# Nanobody substitutions against a GIY-YIG domain-containing protein

The target is a GIY-YIG domain-containing protein from Alphaproteobacteria.

Target sequence: MADKPTSAGHVSPPRGLKPHHPTPNYVYLIATCDAGQTRSYVGWTTDLEKRLAAHNAGTGAKSTRGRQWRLIHSEVFKTRGEAMAREYALKKDRSARRALMHAAGLDGGSV

Starting nanobody, numbered sequentially rather than by an antibody scheme: QVQLVESGGGLVQAGDSLRLSCAASGRTFNLLSAGWFRQALGKEREFVAVIRFIGGRTYYTDSVKGRFTISRDNAKNTVYLQMNSLKPEDTAVYYCARALAIAPTGPGEEEFYNYWGQGTQVTVSS

Predicted structure:
């Protein structure tokens, strides 16, 4: 029984709502969007918007300070382990990062 | 942020067609996918259709394949759901959603969608 009263007063939660329903785990690629040399950064987080804001506020990571960043690509995983494995792989794969940046319109300029 | 506005719902007869629209405004350039989900009275919300913006890959729940088509108009920041050959069991509140991230396979879990519309009612009478 998904909904007990006349259905007017209660809405069943989505099927995936269980005590251990995981927080999303994001692996993301950001790139500089200021006039300087294009740089990229790969990271993971459970809160993508908060993490991007931290990078742009200079409180994200040492290597991202002093620049303006935009989100190029993001992938979402159910588990921290999957996300950490993907983060590691993407950090090591320069050609994959270039392909993602190119797909986002960063084709040799600082854009 | 991103605001999603749905339109096109209503009351129709079985066999009719409807086209739902979902216009997005705000910071939309980072969005990687869009979807339609539906919730019938007394049931869990279910995925209906999803489109990935890069590559155009689409996904449909089995009960709508061949009848529903998801599409997008980039210039208008709008995603559509064309619903043909409507059946009474298609009666539900339809929600559009947008995501900043893609799942490794398939349409992804609904909780991975970051922005949601308010819902529009579709009622199909026999």

All structures and binding effects here are computational predictions, not experimental measurements.

## Variant 1

Q: What do L32→F, P104→Q and E110→S together do to the starting binder?

A: They are predicted to stabilize the complex, and this variant becomes the parent. In CDR1, L32 lies against target H73 and S74, whereas the larger F32 covers L71, I72 and H73. In CDR3, Q104 keeps proline's contact with target F77 and adds a hydrogen bond to E75. Binder E110 grazes target P14, while S110 has no steady partner.

The binder also shifts, so its N30 hydrogen-bonds to the target L71 backbone and its F112 meets target F77. No single substitution can be given the credit.

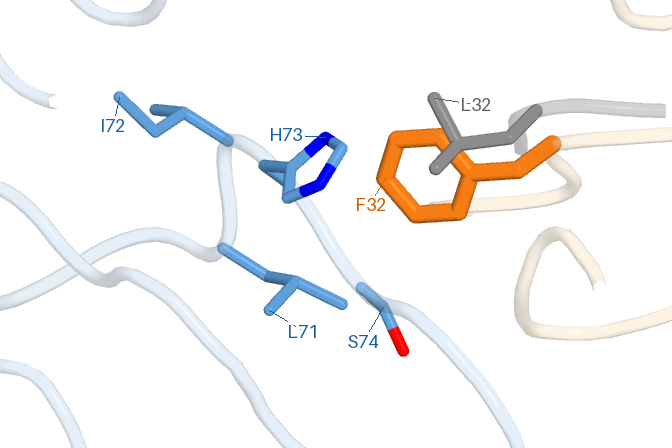
Binder L32→F beside target L71, I72, H73 and S74, with the old side chain gray, the new one orange and target residues blue. These views use one predicted model apiece and draw its polar contacts as dashes; the text follows the consensus of the predictions, so the two can differ.

## Variant 2

Q: How does the binder fare with I54→V in CDR2?

A: It is predicted to bind better, and V54 is carried forward. Neither side chain touches the target steadily. The binder repositions, but the contacts do not explain the gain.

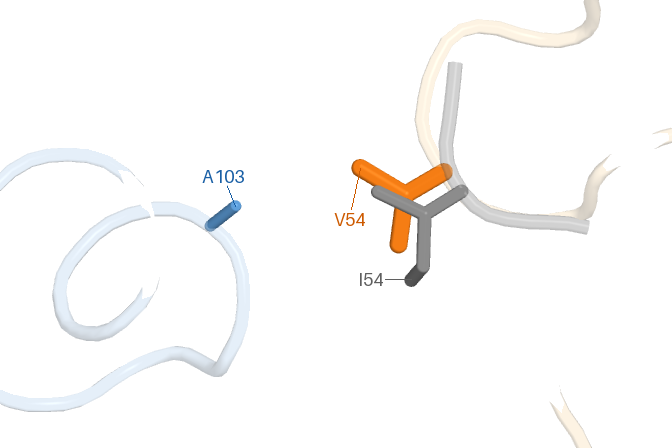
Binder I54→V, shown with target A103.

## Variant 3

Q: What follows from combining A101→H, E111→I and Y115→K in the binder's CDR3?

A: The combination is predicted to be very harmful, so the parent stays. In the parent, A101 nestles among target Y26, S74, E75 and V76, binder Y115 hydrogen-bonds to target E49, and binder E111 only skims the surface. The variant cannot be placed reliably on the target. Histidine may crowd alanine's site, though its effect is not isolated.

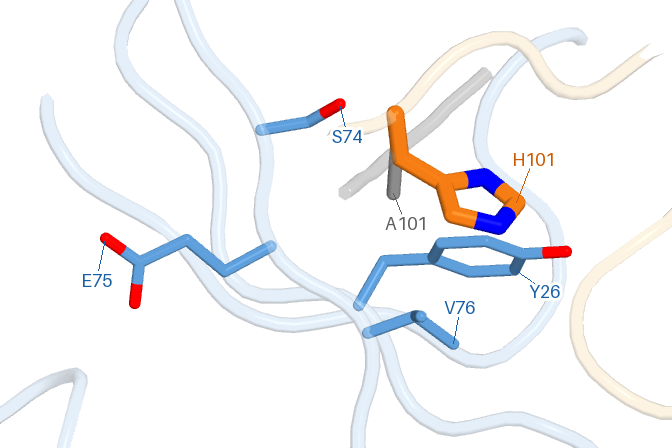
Binder A101→H with target Y26, S74, E75 and V76.

## Variant 4

Q: What is the effect of F32→D in the binder's CDR1?

A: It is predicted to destabilize the complex greatly and is dropped. F32 rests along target L71 through S74, a stretch that aspartate hardly reaches. The shifted binder gains contacts through V54 and L100, but its losses include the backbone hydrogen bond from I102 to target S74. A short, charged side chain probably cannot replace the ring's nonpolar packing.

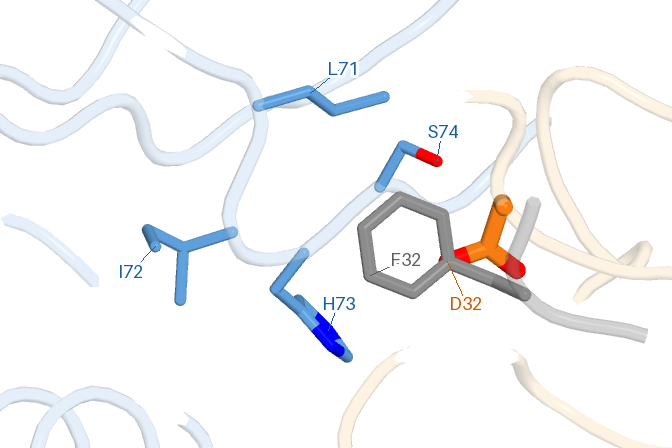
Binder F32→D with target L71, I72, H73 and S74.

## Variant 5

Q: How does N30→H, also in the binder's CDR1, compare with the parent?

A: This variant is predicted to bind far worse, and N30 stays. Asparagine touches target L71 and hydrogen-bonds to its backbone, whereas histidine only brushes it. As the binder moves, its F32 also loses target I72 and H73. The bulkier ring may fit poorly here and unsettle the neighboring packing.

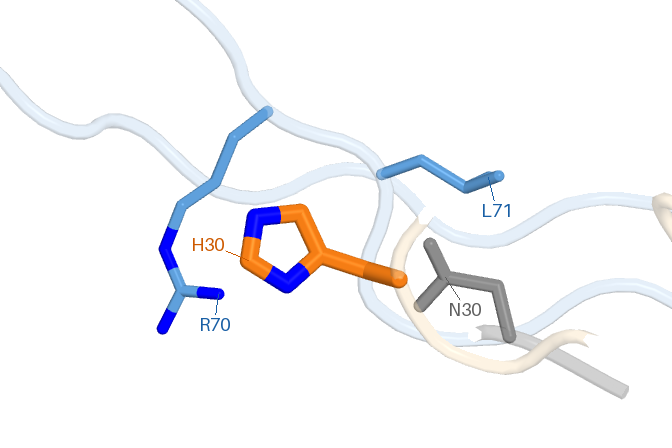
Binder N30→H beside target R70 and L71.

## Variant 6

Q: What happens with F112→I in the binder's CDR3?

A: A large destabilization is predicted, so F112 is retained. Its ring spans target V76, F77 and K78, while isoleucine contacts target P24 instead. Binder E109 also loses its salt bridge to target K78. The shorter, branched side chain seems unable to cover the same patch.

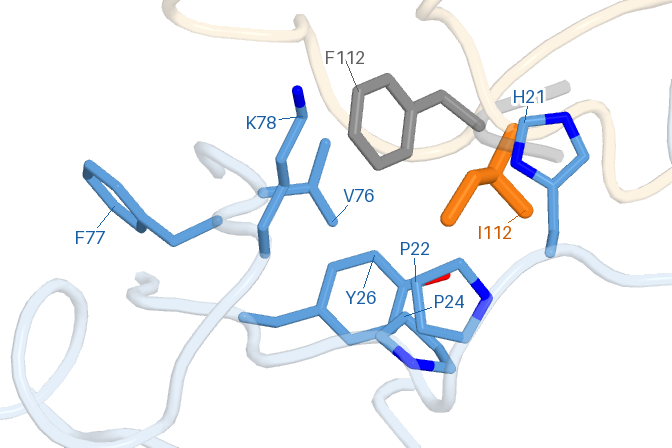
Binder F112→I amid target residues including P24, V76, F77 and K78.

## Variant 7

Q: What does the binder substitution A101→K do on its own?

A: It is predicted to be highly harmful and is discarded. Alanine's methyl group fits against target Y26, S74, E75 and V76, but with lysine no dependable binding arrangement emerges. This CDR3 position likely has too little room for a long, charged side chain.

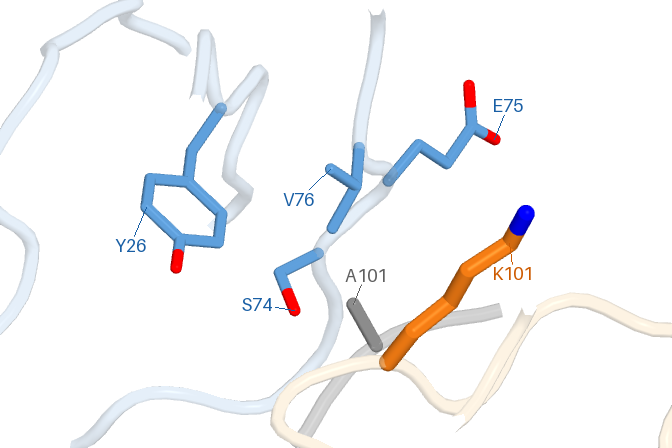
Binder A101→K with target Y26, S74, E75 and V76.

## Variant 8

Q: How does the complex respond to E109→D in the binder's CDR3?

A: The substitution is predicted to be harmless but brings no clear gain, so the parent is unchanged. Glutamate both lies against target K78 and forms a salt bridge with it. Aspartate, one carbon shorter, keeps only the salt bridge, suggesting that this bit of packing is dispensable.

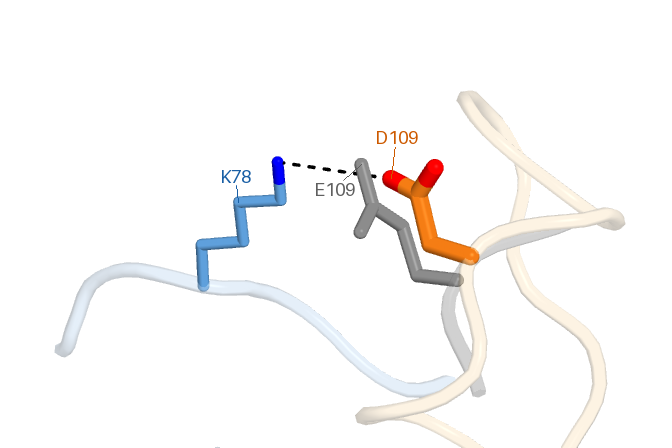
Binder E109→D beside target K78.

## Variant 9

Q: What comes of L100→F in the binder's CDR3?

A: The variant is predicted to bind worse, and leucine stays. L100 contacts target E49, while phenylalanine reaches both L48 and E49 on that helix as the binder shifts. The contacts do not explain the loss, but they show that touching more of the target need not help.

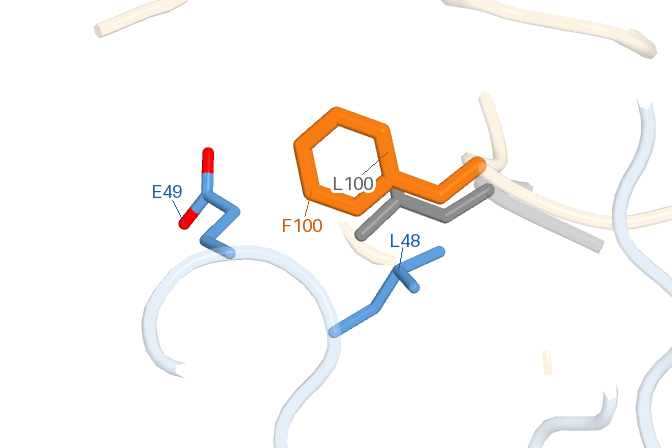
Binder L100→F beside target L48 and E49.

## Variant 10

Q: What results when F32→Y adds a hydroxyl to this binder ring?

A: Much worse binding is predicted, and the parent keeps F32. Tyrosine touches and hydrogen-bonds to target H73 but gives up L71, I72 and S74. Binder N30 loses its packing against target L71 too. New contacts, including a salt bridge from binder E111 to target K78, do not compensate. Accommodating the polar hydroxyl may pull the ring off its nonpolar partners.

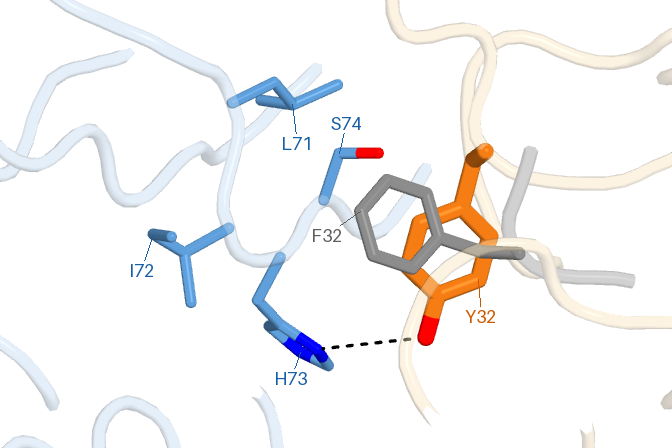
Binder F32→Y with target L71, I72, H73 and S74.

## Variant 11

Q: How does the binder do with F112→L in CDR3?

A: Leucine is predicted to destabilize the complex severely and is not kept. It only grazes target V76, where phenylalanine covers V76, F77 and K78. Binder Q104 and E109 also lose packing. Together with the isoleucine result, this suggests that the site needs a broad ring, not just a hydrophobic group.

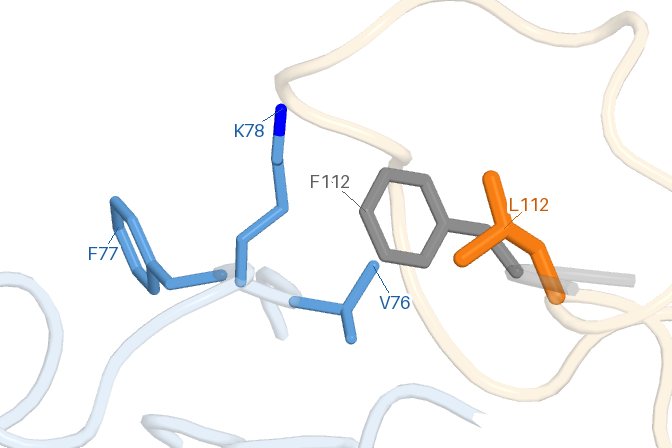
Binder F112→L with target V76, F77 and K78.

## Variant 12

Q: What is the outcome of I102→H in the binder's CDR3?

A: It is predicted to be very harmful, so I102 remains. Both residues form backbone-to-backbone hydrogen bonds with target S74 and V76, as paired strands do. The binder shifts, but these unchanged contacts leave the loss unexplained. One possibility is that β-branched isoleucine better supports an extended backbone.

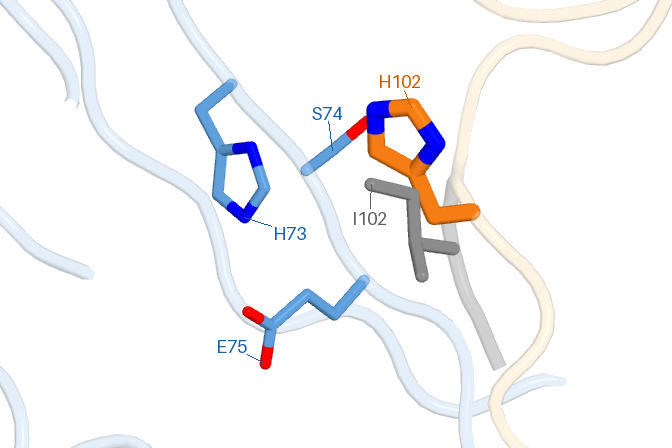
Binder I102→H alongside target H73, S74 and E75.

## Variant 13

Q: Where does F29→S in CDR1 leave the binder?

A: The substitution is predicted to be helpful, and this variant becomes the parent. Neither phenylalanine nor serine has a lasting target contact here, so the contacts offer no explanation. The binder does move, and an indirect effect through the loop carrying its N30 and F32 is plausible.

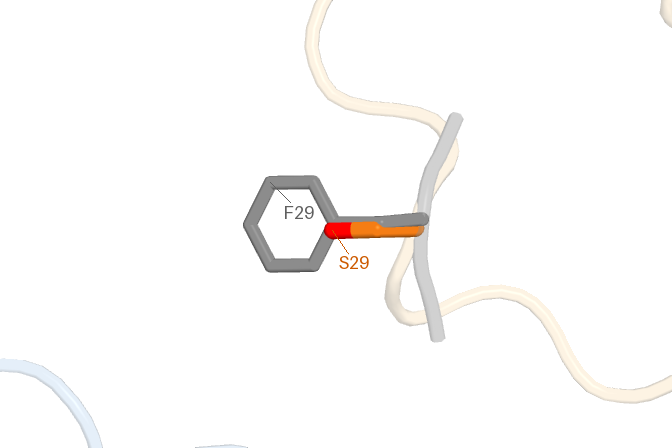
Binder F29→S, with no target residue near enough to be drawn.

## Variant 14

Q: What do binder N30→W, F32→L and F112→L do together?

A: They are predicted to destabilize the complex greatly, and none is kept. W30 retains asparagine's contact with target L71 and adds L52. Binder L32 trades target I72 for S74, and binder L112 has only a glancing contact with target V76 in place of the V76–K78 patch. F112→L is very harmful alone in the predictions and could account for the loss, leaving the other effects uncertain.

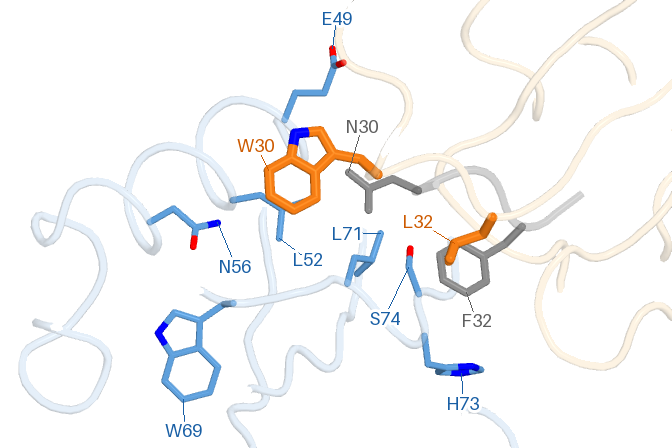
Binder F32→L and N30→W with target residues including L52, L71, H73 and S74.

## Variant 15

Q: How does a binder carrying F32→H, Q104→N and F112→M compare with the parent?

A: It is predicted to bind far worse, so the parent stands. The substitutions replace the rings that cover target L71–H73 and V76–K78, and shorten the amide side chain that hydrogen-bonds to target E75. No trustworthy placement is found for the variant, so its new contacts are unknown and the blame cannot be divided.

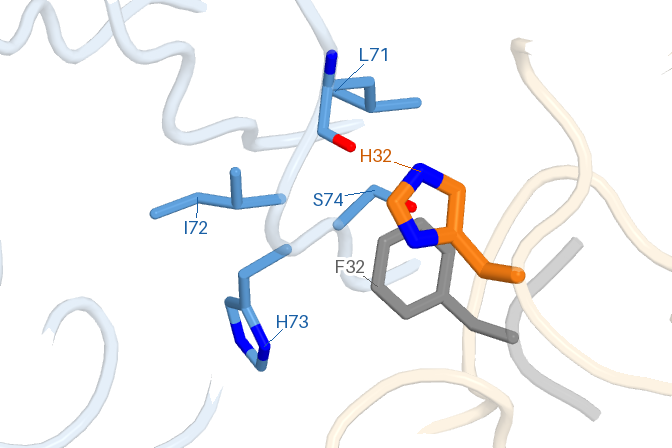
Binder F32→H with target L71, I72, H73 and S74.

## Variant 16

Q: What happens when the binder's CDR3 takes L100→I, S110→G and Y115→N?

A: The set is predicted to be strongly harmful and is dropped. I100 keeps the backbone hydrogen bond to target S74 but leans on Y26 and L48 instead of E49. Binder position 110 stays marginal, and N115 loses tyrosine's hydrogen bond to target E49. The salt bridge from binder E109 to target K78 also breaks. Losing these polar links may matter, but no substitution is tested alone.

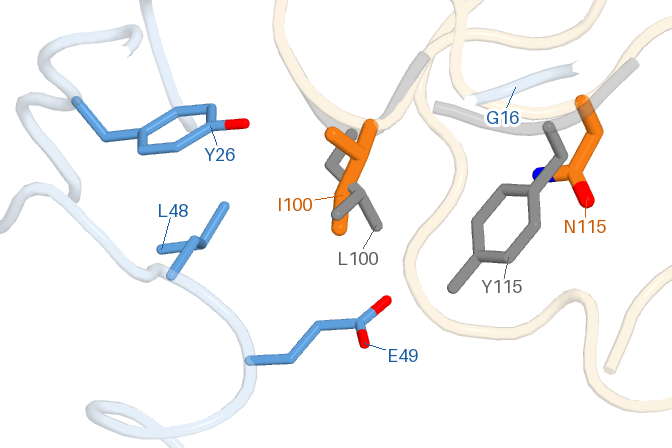
Binder L100→I and Y115→N with target G16, Y26, L48 and E49.

## Variant 17

Q: What is the effect of E111→W in the binder's CDR3?

A: Predicted binding is about the same, and the parent is retained. Glutamate only skims target P24 and K78, whereas tryptophan spreads over P22, P24, V76, F77 and K78. However, binder F112 loses target F77 and K78, and binder E109 loses its packing against target K78. The new ring appears to take over its neighbors' contacts for no net gain.

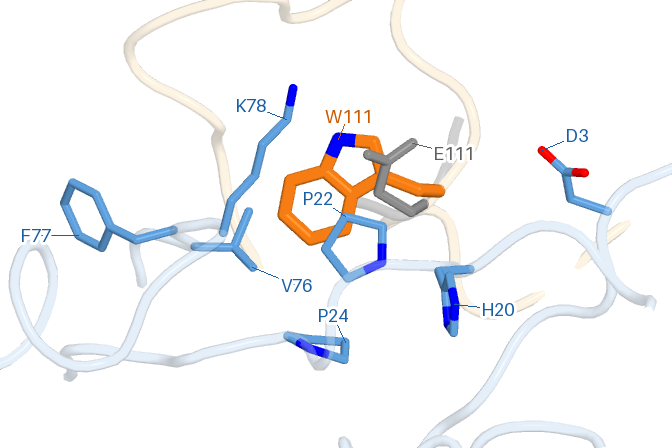
Binder E111→W with target residues including P22, P24, V76, F77 and K78.

## The resulting design

The best design is variant 13, which is predicted to bind far better than the starting nanobody. It carries F29→S, L32→F, I54→V, P104→Q and E110→S.

Final sequence: QVQLVESGGGLVQAGDSLRLSCAASGRTSNLFSAGWFRQALGKEREFVAVIRFVGGRTYYTDSVKGRFTISRDNAKNTVYLQMNSLKPEDTAVYYCARALAIAQTGPGESEFYNYWGQGTQVTVSS

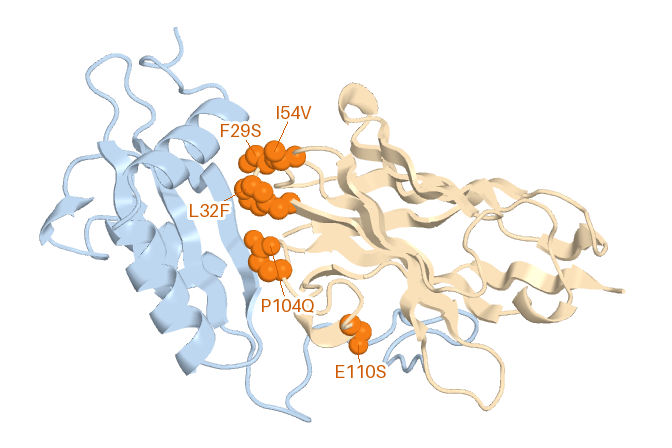
The whole final complex, with the target pale blue, the binder pale orange and side chains that differ from the start as orange spheres.

## What this target wants from a binder

The predictions favor a CDR3 that pairs its backbone with the target strand at S74 and V76, with a small alanine at binder position 101 and isoleucine at 102. They also favor a phenylalanine on either side: binder F32 against target L71–H73, and binder F112 against target V76–K78. A compact binder N30 beside target L71 and binder L100 beside target E49 extend the packing.

Polar contacts surround this core in the modelled complex. Binder Q104, N114 and Y115 hydrogen-bond to target E75, Y26 and E49, respectively, although their individual contributions are untested. Either acidic side chain at binder position 109 can pair with target K78. Away from steady contact, the smaller S29 and V54 are favored in the binder for reasons that remain unclear.

The predictions argue against lysine, and probably other bulky residues, at binder position 101. They also disfavor aspartate or tyrosine at 32, leucine or isoleucine at 112, histidine at 30 or 102, and phenylalanine at 100. Overall, they favor preserving the strand pairing and both aromatic patches over adding contacts that displace them.